Scientist: The target is thioredoxin-dependent peroxiredoxin from Alphaproteobacteria: MENHQMKPTLPLLCLGFFLGLALSSGGAWAALKLGDAAPDFAVEAAQGGREFPFSLAEALKKGPVVLYFYPKSFTSVCTQEAHEFAENIANFEAAGASVIGLSGDKIETQKEFSASECRDKFPVGADPSLSVAKVYDAAFNVPVMGAAFASRISYVISPEGKILYSYSDSSAEKHIENTLAVVRTWREQHKN

Our starting template is this minibinder: NLKHKIIYIITYYIIKYIFRELKRRRRENGGSKEDMIYLDNMEEVVMSEDGIKYYTKLFLKLLA

Co-folded model of the target and the binder:
């Protein structure tokens, strides 16, 4: 089937694909640090399939916010992460915190994701331009696809608009454990 | 359509192998935790249904 005349273009394109993935894999990654000002934002968000405008500034008036970025709704890891936040939402609320997830997905996708995988427990916002992810240093490019996506990183933001914690991990479980521990510590320090 | 399904499966396994090798080589070359997280994030997106469909279409074009 494959003869030598087809082979130069196919191996070169396969090599280009491999090299493109290899070159993409060394990108610089950064996150906002403890004490940095959390950039303000407003996005269309969805909870329980109902869309609404989300404002970080308004949410912070009610307590700390756990803001988590994730690459793409309905992937297995993003779905597991959403399930674990949903299962623990009462624990975050008991500590005075709210939760919102952001990705580059459109609001139509986030409406579906919020109902099925976030189980109506917390909102997810649409950041299709990645303008929010970029100012949080939570975006990465996939040059071969000509597209950008949000990184899996979680922030805890104080009511005063400061980063209390940032956490990057490819697996979901520690994002819930670690952010919950931080909001609980915050609550203990502000009991009075 | 059988051709499309076969190329989809081949594409899936080629890309899966490439990511396994990229992660192994990066780990052996002293790659940081941040580098490994970056590779895992990229794999998640590329190996999504949309990602595999995208690459399947590319391979079908090259075979045409």
């Amino acid at each position: 089937m494959e003869n030598h005349q087809m082979k130069p273009t196919l191996p070169l394109l396969c090599l280009g694909f491999f090299l493109g993935l290899a070159l993409s894999s060394g990108g610089a990654w950064a996150a906002l640090k403890l004490g940095d000002a959390a950039p303000d934002f407003a996005v269309e968000a969805a909870q329980g399939g109902r869309e609404f405008p989300f404002s970080l500034a308004e949410a912070l008036k009610k307590g700390p916010v756990v803001l988590y970025f994730y690459p793409k709704s309905f992937t297995s890891v993003c779905t597991q992460e959403a399930h674990e936040f949903a299962e623990n939402i009462a624990n975050f609320e008991a500590a005075g915190a709210s939760v919102i997830g952001l990705s580059g997905d459109k609001i139509e996708t986030q409406k579906e994701f919020s109902a099925s995988e976030c189980r109506d427990k917390f909102p997810v916002g649409a950041d299709p331009s990645l303008s929010v992810a970029k100012v949080y240093d939570a975006a990465f490019n996939v040059p071969v696809m000509g597209a950008a996506f949000a990184s899996r990183i979680s922030y805890v933001i104080s009511p005063e608009g400061k980063i209390l914690y940032s956490y990057s991990d490819s697996s979901a479980e520690k994002h819930i454990e670690n952010t919950l521990a931080v909001v609980r510590t915050w609550r203990e320090q502000h009991k009075n | 359509n059988l051709k499309h399904k076969i190329i989809y499966i081949i594409t899936y396994y080629i890309i899966k192998y490439i990511f396994r090798e990229l992660k192994r080589r990066r780990r052996e070359n002293g790659g940081s935790k941040e580098d490994m997280i970056y590779l895992d994030n990229m794999e998640e997106v590329v190996m999504s249904e949309d990602g595999i469909k995208y690459y399947t279409k590319l391979f079908l074009k090259l075979l045409a």

All structures, and every verdict on whether binding strengthens or weakens, are computed rather than measured.

Describe the change in predicted affinity from the binder mutations Tyr38Arg + Val46Met.

Colleague: Predicted affinity falls. On the binder's second helix, Tyr38 lies against target Phe140 and hydrogen-bonds to the target backbone at Ser24 and Asn141. Arginine bonds to target Gly27 and Ala28 instead. Met46 adds hydrophobic contacts, which may not make up for the lost ring.

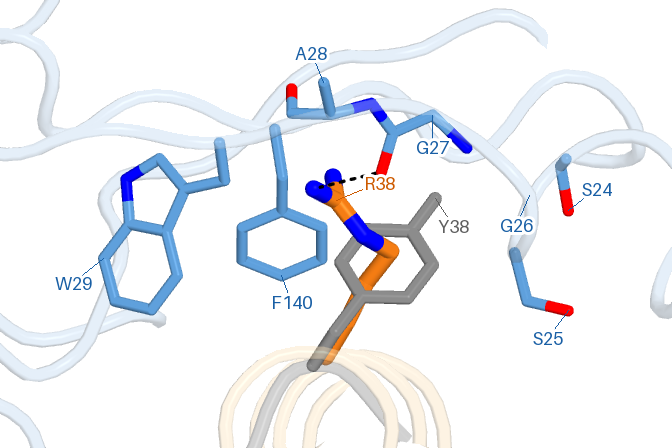
Tyr38Arg near target Ser24, Gly27, Ala28 and Phe140, with the old side chain gray, the new orange and target residues blue. Dashes in these pictures mark polar contacts in a single prediction; only those that persist from model to model count as bonds in the text.

Scientist: Does Glu34Arg + Met42Ile + Val46Ile + Asp50Ala leave affinity intact?

Colleague: No, predicted affinity drops sharply. Alanine cannot keep Asp50's salt bridge to target Lys72, and branched isoleucine may fit target Val142 less well than Met42 does. The mutant cannot be placed reliably, so these are inferences.

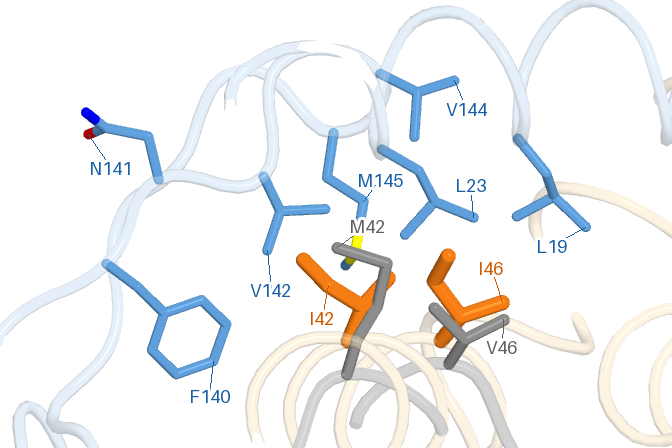
Met42Ile + Val46Ile near target Val142, Val144 and Met145.

Scientist: Would Leu22Ala + Glu44Asp + Tyr55Arg + Leu62Pro hurt binding?

Colleague: Yes, it's predicted to hurt badly, and the binding geometry is uncertain. Shortening Glu44 could strain its salt bridge to target Arg152. The other mutations replace side chains touching hydrophobic target residues, and proline may distort the binder's third helix.

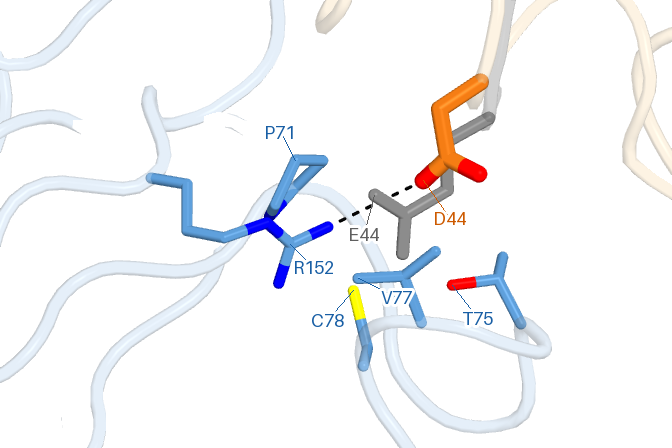
Glu44Asp near target Thr75, Cys78 and Arg152.

Scientist: What happens to affinity with Glu44Tyr alone?

Colleague: Predicted affinity falls steeply. Besides pairing with target Arg152, Glu44 hydrogen-bonds to target Thr75 and the Cys78 backbone. Tyrosine's placement is unresolved, but a bulky neutral ring seems a poor substitute for that carboxylate.

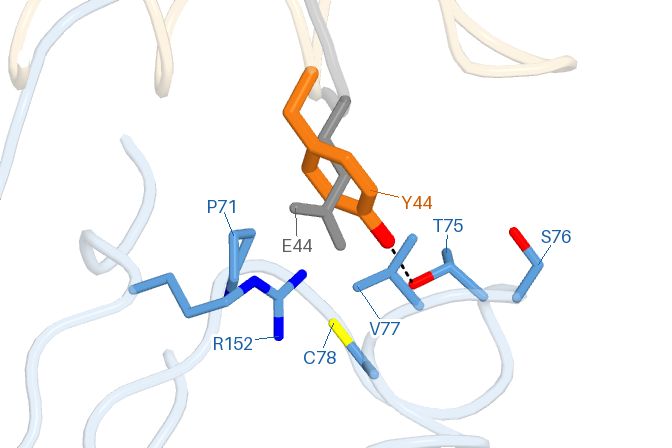
Glu44Tyr near target Thr75, Cys78 and Arg152.

Scientist: Does affinity survive Asn41Phe + Val46Phe?

Colleague: No, computed affinity drops greatly. Asn41 rests against target Phe140, while Val46 only grazes target Val142 and Met145. The rings might crowd the interface, though there is no dependable model to confirm it.

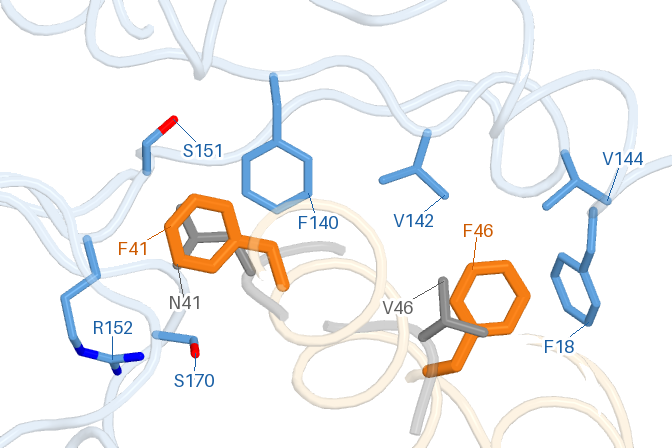
Asn41Phe + Val46Phe near target Phe140, Val142 and Arg152.

Scientist: Would Lys33Glu + Tyr38Ile + Val45Phe + Leu62Arg weaken the binder's grip?

Colleague: Yes, it's expected to weaken severely. The mutant loses Tyr38's hydroxyl and ring, enlarges Val45 beside target Phe140 and Phe149, and puts a charge where Leu62 meets target Leu13. Any could contribute, and the new contacts are unclear.

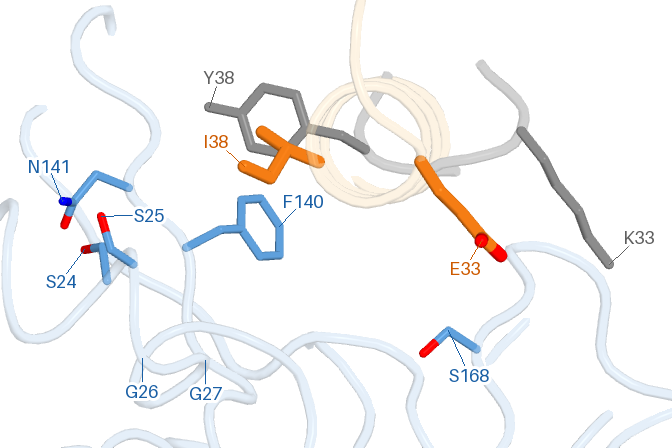
Tyr38Ile + Lys33Glu near target Ser24, Phe140 and Ser168.

Scientist: Describe the effect of Leu22Phe + Tyr38Asn.

Colleague: Predicted affinity falls. Phe22, on the binder's first helix, keeps leucine's contact with target Leu21. Asn38 bonds to the backbone of target Gly27 but gives up tyrosine's contacts, including target Phe140, which looks the likelier cost.

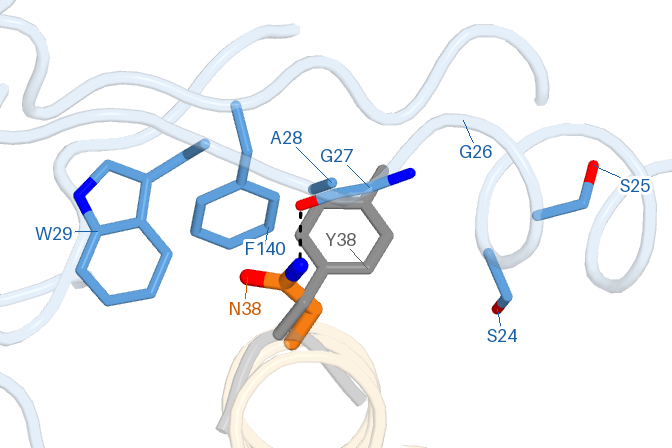
Tyr38Asn near target Ser24, Gly27 and Phe140.

Scientist: Does Asn41His + Met42Ile + Val45Ala + Leu63Tyr preserve affinity?

Colleague: No, modelled affinity drops. Alanine may leave a gap where Val45 meets target Phe140 and Phe149, but binder positions 41 and 42 also touch the target, and no trustworthy arrangement emerges. Leu63 has no lasting contact to lose.

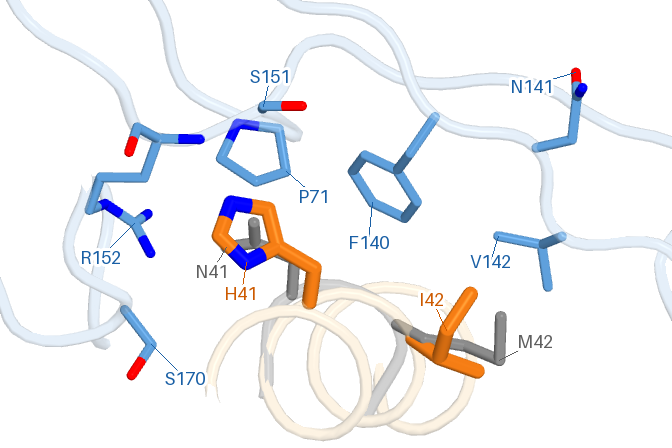
Asn41His + Met42Ile near target Phe140, Val142 and Arg152.

Scientist: Would Asn41Gln hurt how the binder sticks?

Colleague: No, it's predicted to help. Glutamine keeps the contact with target Phe140, touches target Ser151 and hydrogen-bonds to the backbone of target Arg152. Its extra methylene probably supplies the reach. Binder Tyr54 loses its contacts with target Val144 and Met145, while binder Val46 now meets Met145. This mutant becomes the template.

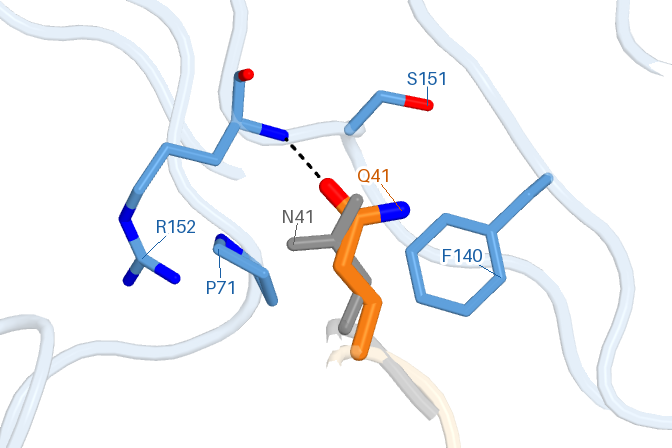
Asn41Gln near target Phe140, Ser151 and Arg152.

Scientist: How does that template's affinity change with Tyr38Val + Val45Met?

Colleague: Predicted affinity plunges. Val38 no longer reaches target Phe140. Met45 extends beyond target Phe149 to Pro71, Lys72 and Phe140, but neighbouring binder Glu44 loses its hydrogen bonds to target Thr75 and Cys78. The added bulk may disturb that polar anchor.

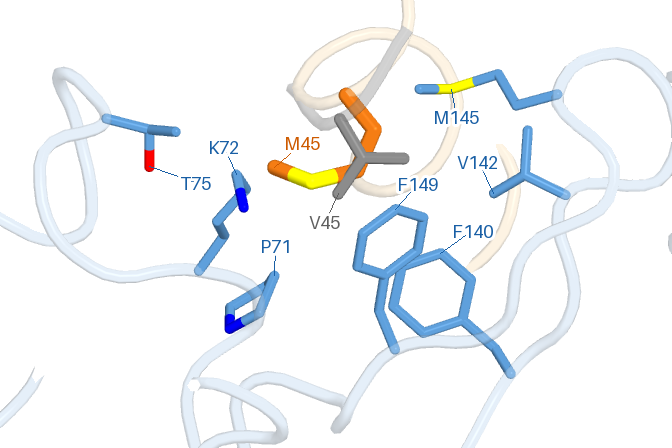
Val45Met near target Pro71, Lys72, Phe140 and Phe149.

Scientist: Does Met42Leu leave affinity intact?

Colleague: No, predicted affinity drops. Leucine stays against target Val142 and trades target Ser24 for Leu21, while binder Tyr38 loses target Phe140. Flexible methionine may fit better than a branched chain, though contacts gained elsewhere leave the explanation incomplete.

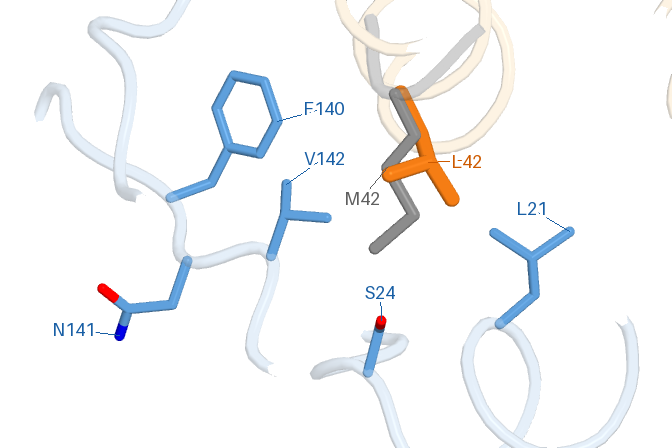
Met42Leu near target Leu21, Ser24 and Val142.

Scientist: Would Arg26Leu + Tyr38His harm binding?

Colleague: Yes, it's predicted to. Arg26 only brushes target Ala22, so leucine forfeits little direct contact. His38 leaves target Phe140 for Trp29, suggesting that a smaller aromatic ring cannot do tyrosine's job.

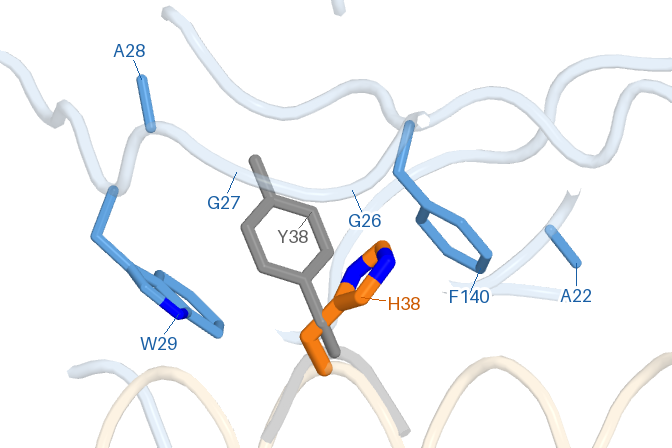
Tyr38His near target Trp29 and Phe140.

Scientist: Describe the change with Glu34Lys + Ile37Asp.

Colleague: Predicted affinity rises. Neither old side chain engages the target much in the template. Lys34 now lies against target Trp29 and bonds to its backbone, while Asp37 hydrogen-bonds to target Ser170. Asp37 sits near the like charge of target Asp169, but binder Lys33 gains a salt bridge to Asp169, perhaps offsetting the repulsion. Both mutations enter the template, their separate contributions unknown.

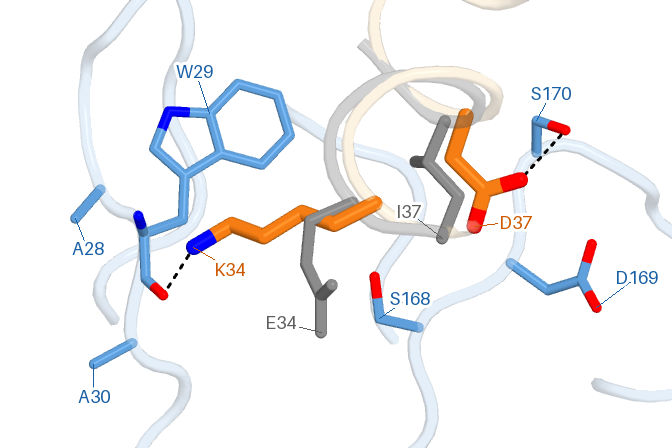
Ile37Asp + Glu34Lys near target Trp29, Asp169 and Ser170.

Scientist: Is affinity preserved with Lys33Glu + Leu39Glu?

Colleague: No, computed affinity drops. Reversing Lys33's charge removes the salt bridge to target Asp169, a plausible cause. Binder position 39 makes no persistent target contact either way, though an indirect effect is possible.

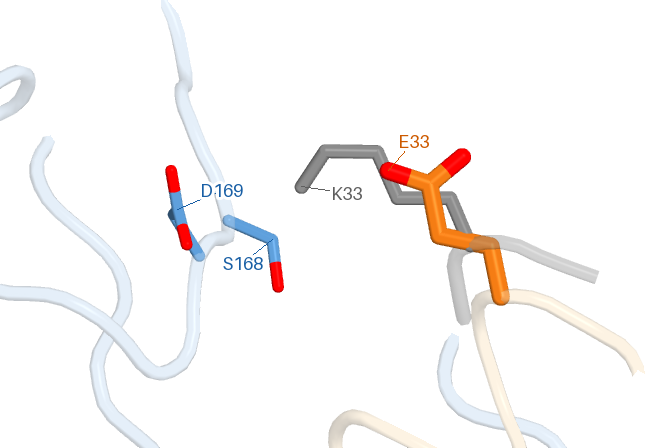
Lys33Glu near target Ser168 and Asp169.

Scientist: Would Ile18Glu + Tyr54Phe + Tyr55Phe + Phe59Leu hurt binding?

Colleague: No, it's expected to help. On the binder's third helix, Phe54 and Phe55 both gain contact with target Met145, although Tyr55's hydrogen bond to the target Val144 backbone goes. Position 59 exchanges target Pro8 for Leu10 and Leu13. On the first helix, Glu18 touches target Phe18, where isoleucine had no stable partner. Better hydrophobic packing may explain the gain, but no mutation is isolated. All are kept.

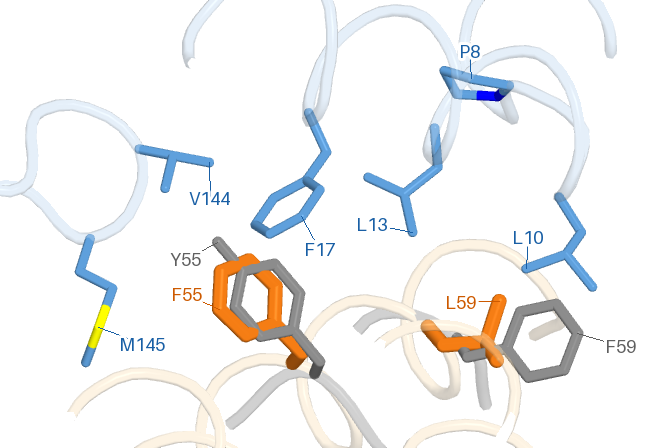
Tyr55Phe + Phe59Leu near target Leu10, Leu13, Val144 and Met145.

Scientist: Which design is best overall?

Colleague: The one carrying Ile18Glu + Glu34Lys + Ile37Asp + Asn41Gln + Tyr54Phe + Tyr55Phe + Phe59Leu. Its interface is confidently modelled, and its predicted binding is far better than the starting design's: NLKHKIIYIITYYIIKYEFRELKRRRRENGGSKKDMDYLDQMEEVVMSEDGIKFFTKLLLKLLA

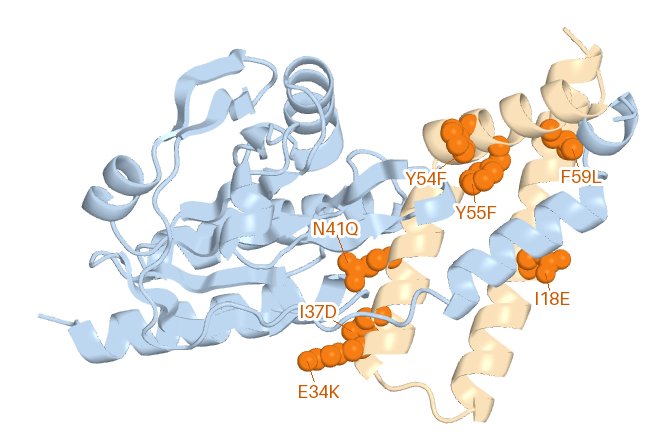
The final complex, with the target pale blue, the binder pale orange and side chains that differ from the start as orange spheres.

Scientist: What does this target want from a binder?

Colleague: The predictions favor well-placed polar groups along the binder's second helix. Single mutations support Glu44, whose carboxylate meets target Thr75, Cys78 and Arg152, and Gln41, which reaches the target Arg152 backbone. They also favor flexible Met42 over leucine against target Val142.

Combined mutants give less direct support to binder Tyr38 against target Phe140, a compact valine at 45 against target Phe149, and Lys34 with Asp37. They also suggest keeping the salt bridges from binder Lys33 and Asp50 to target Asp169 and Lys72, respectively. On the third helix, they favor nonpolar Phe54 and Phe55 around target Met145, and Leu59 against target Leu10 and Leu13.

The predictions argue against replacing binder Glu44 or Tyr38 and, more tentatively, against reversing the charge at 33 or adding bulk at 45 and 46.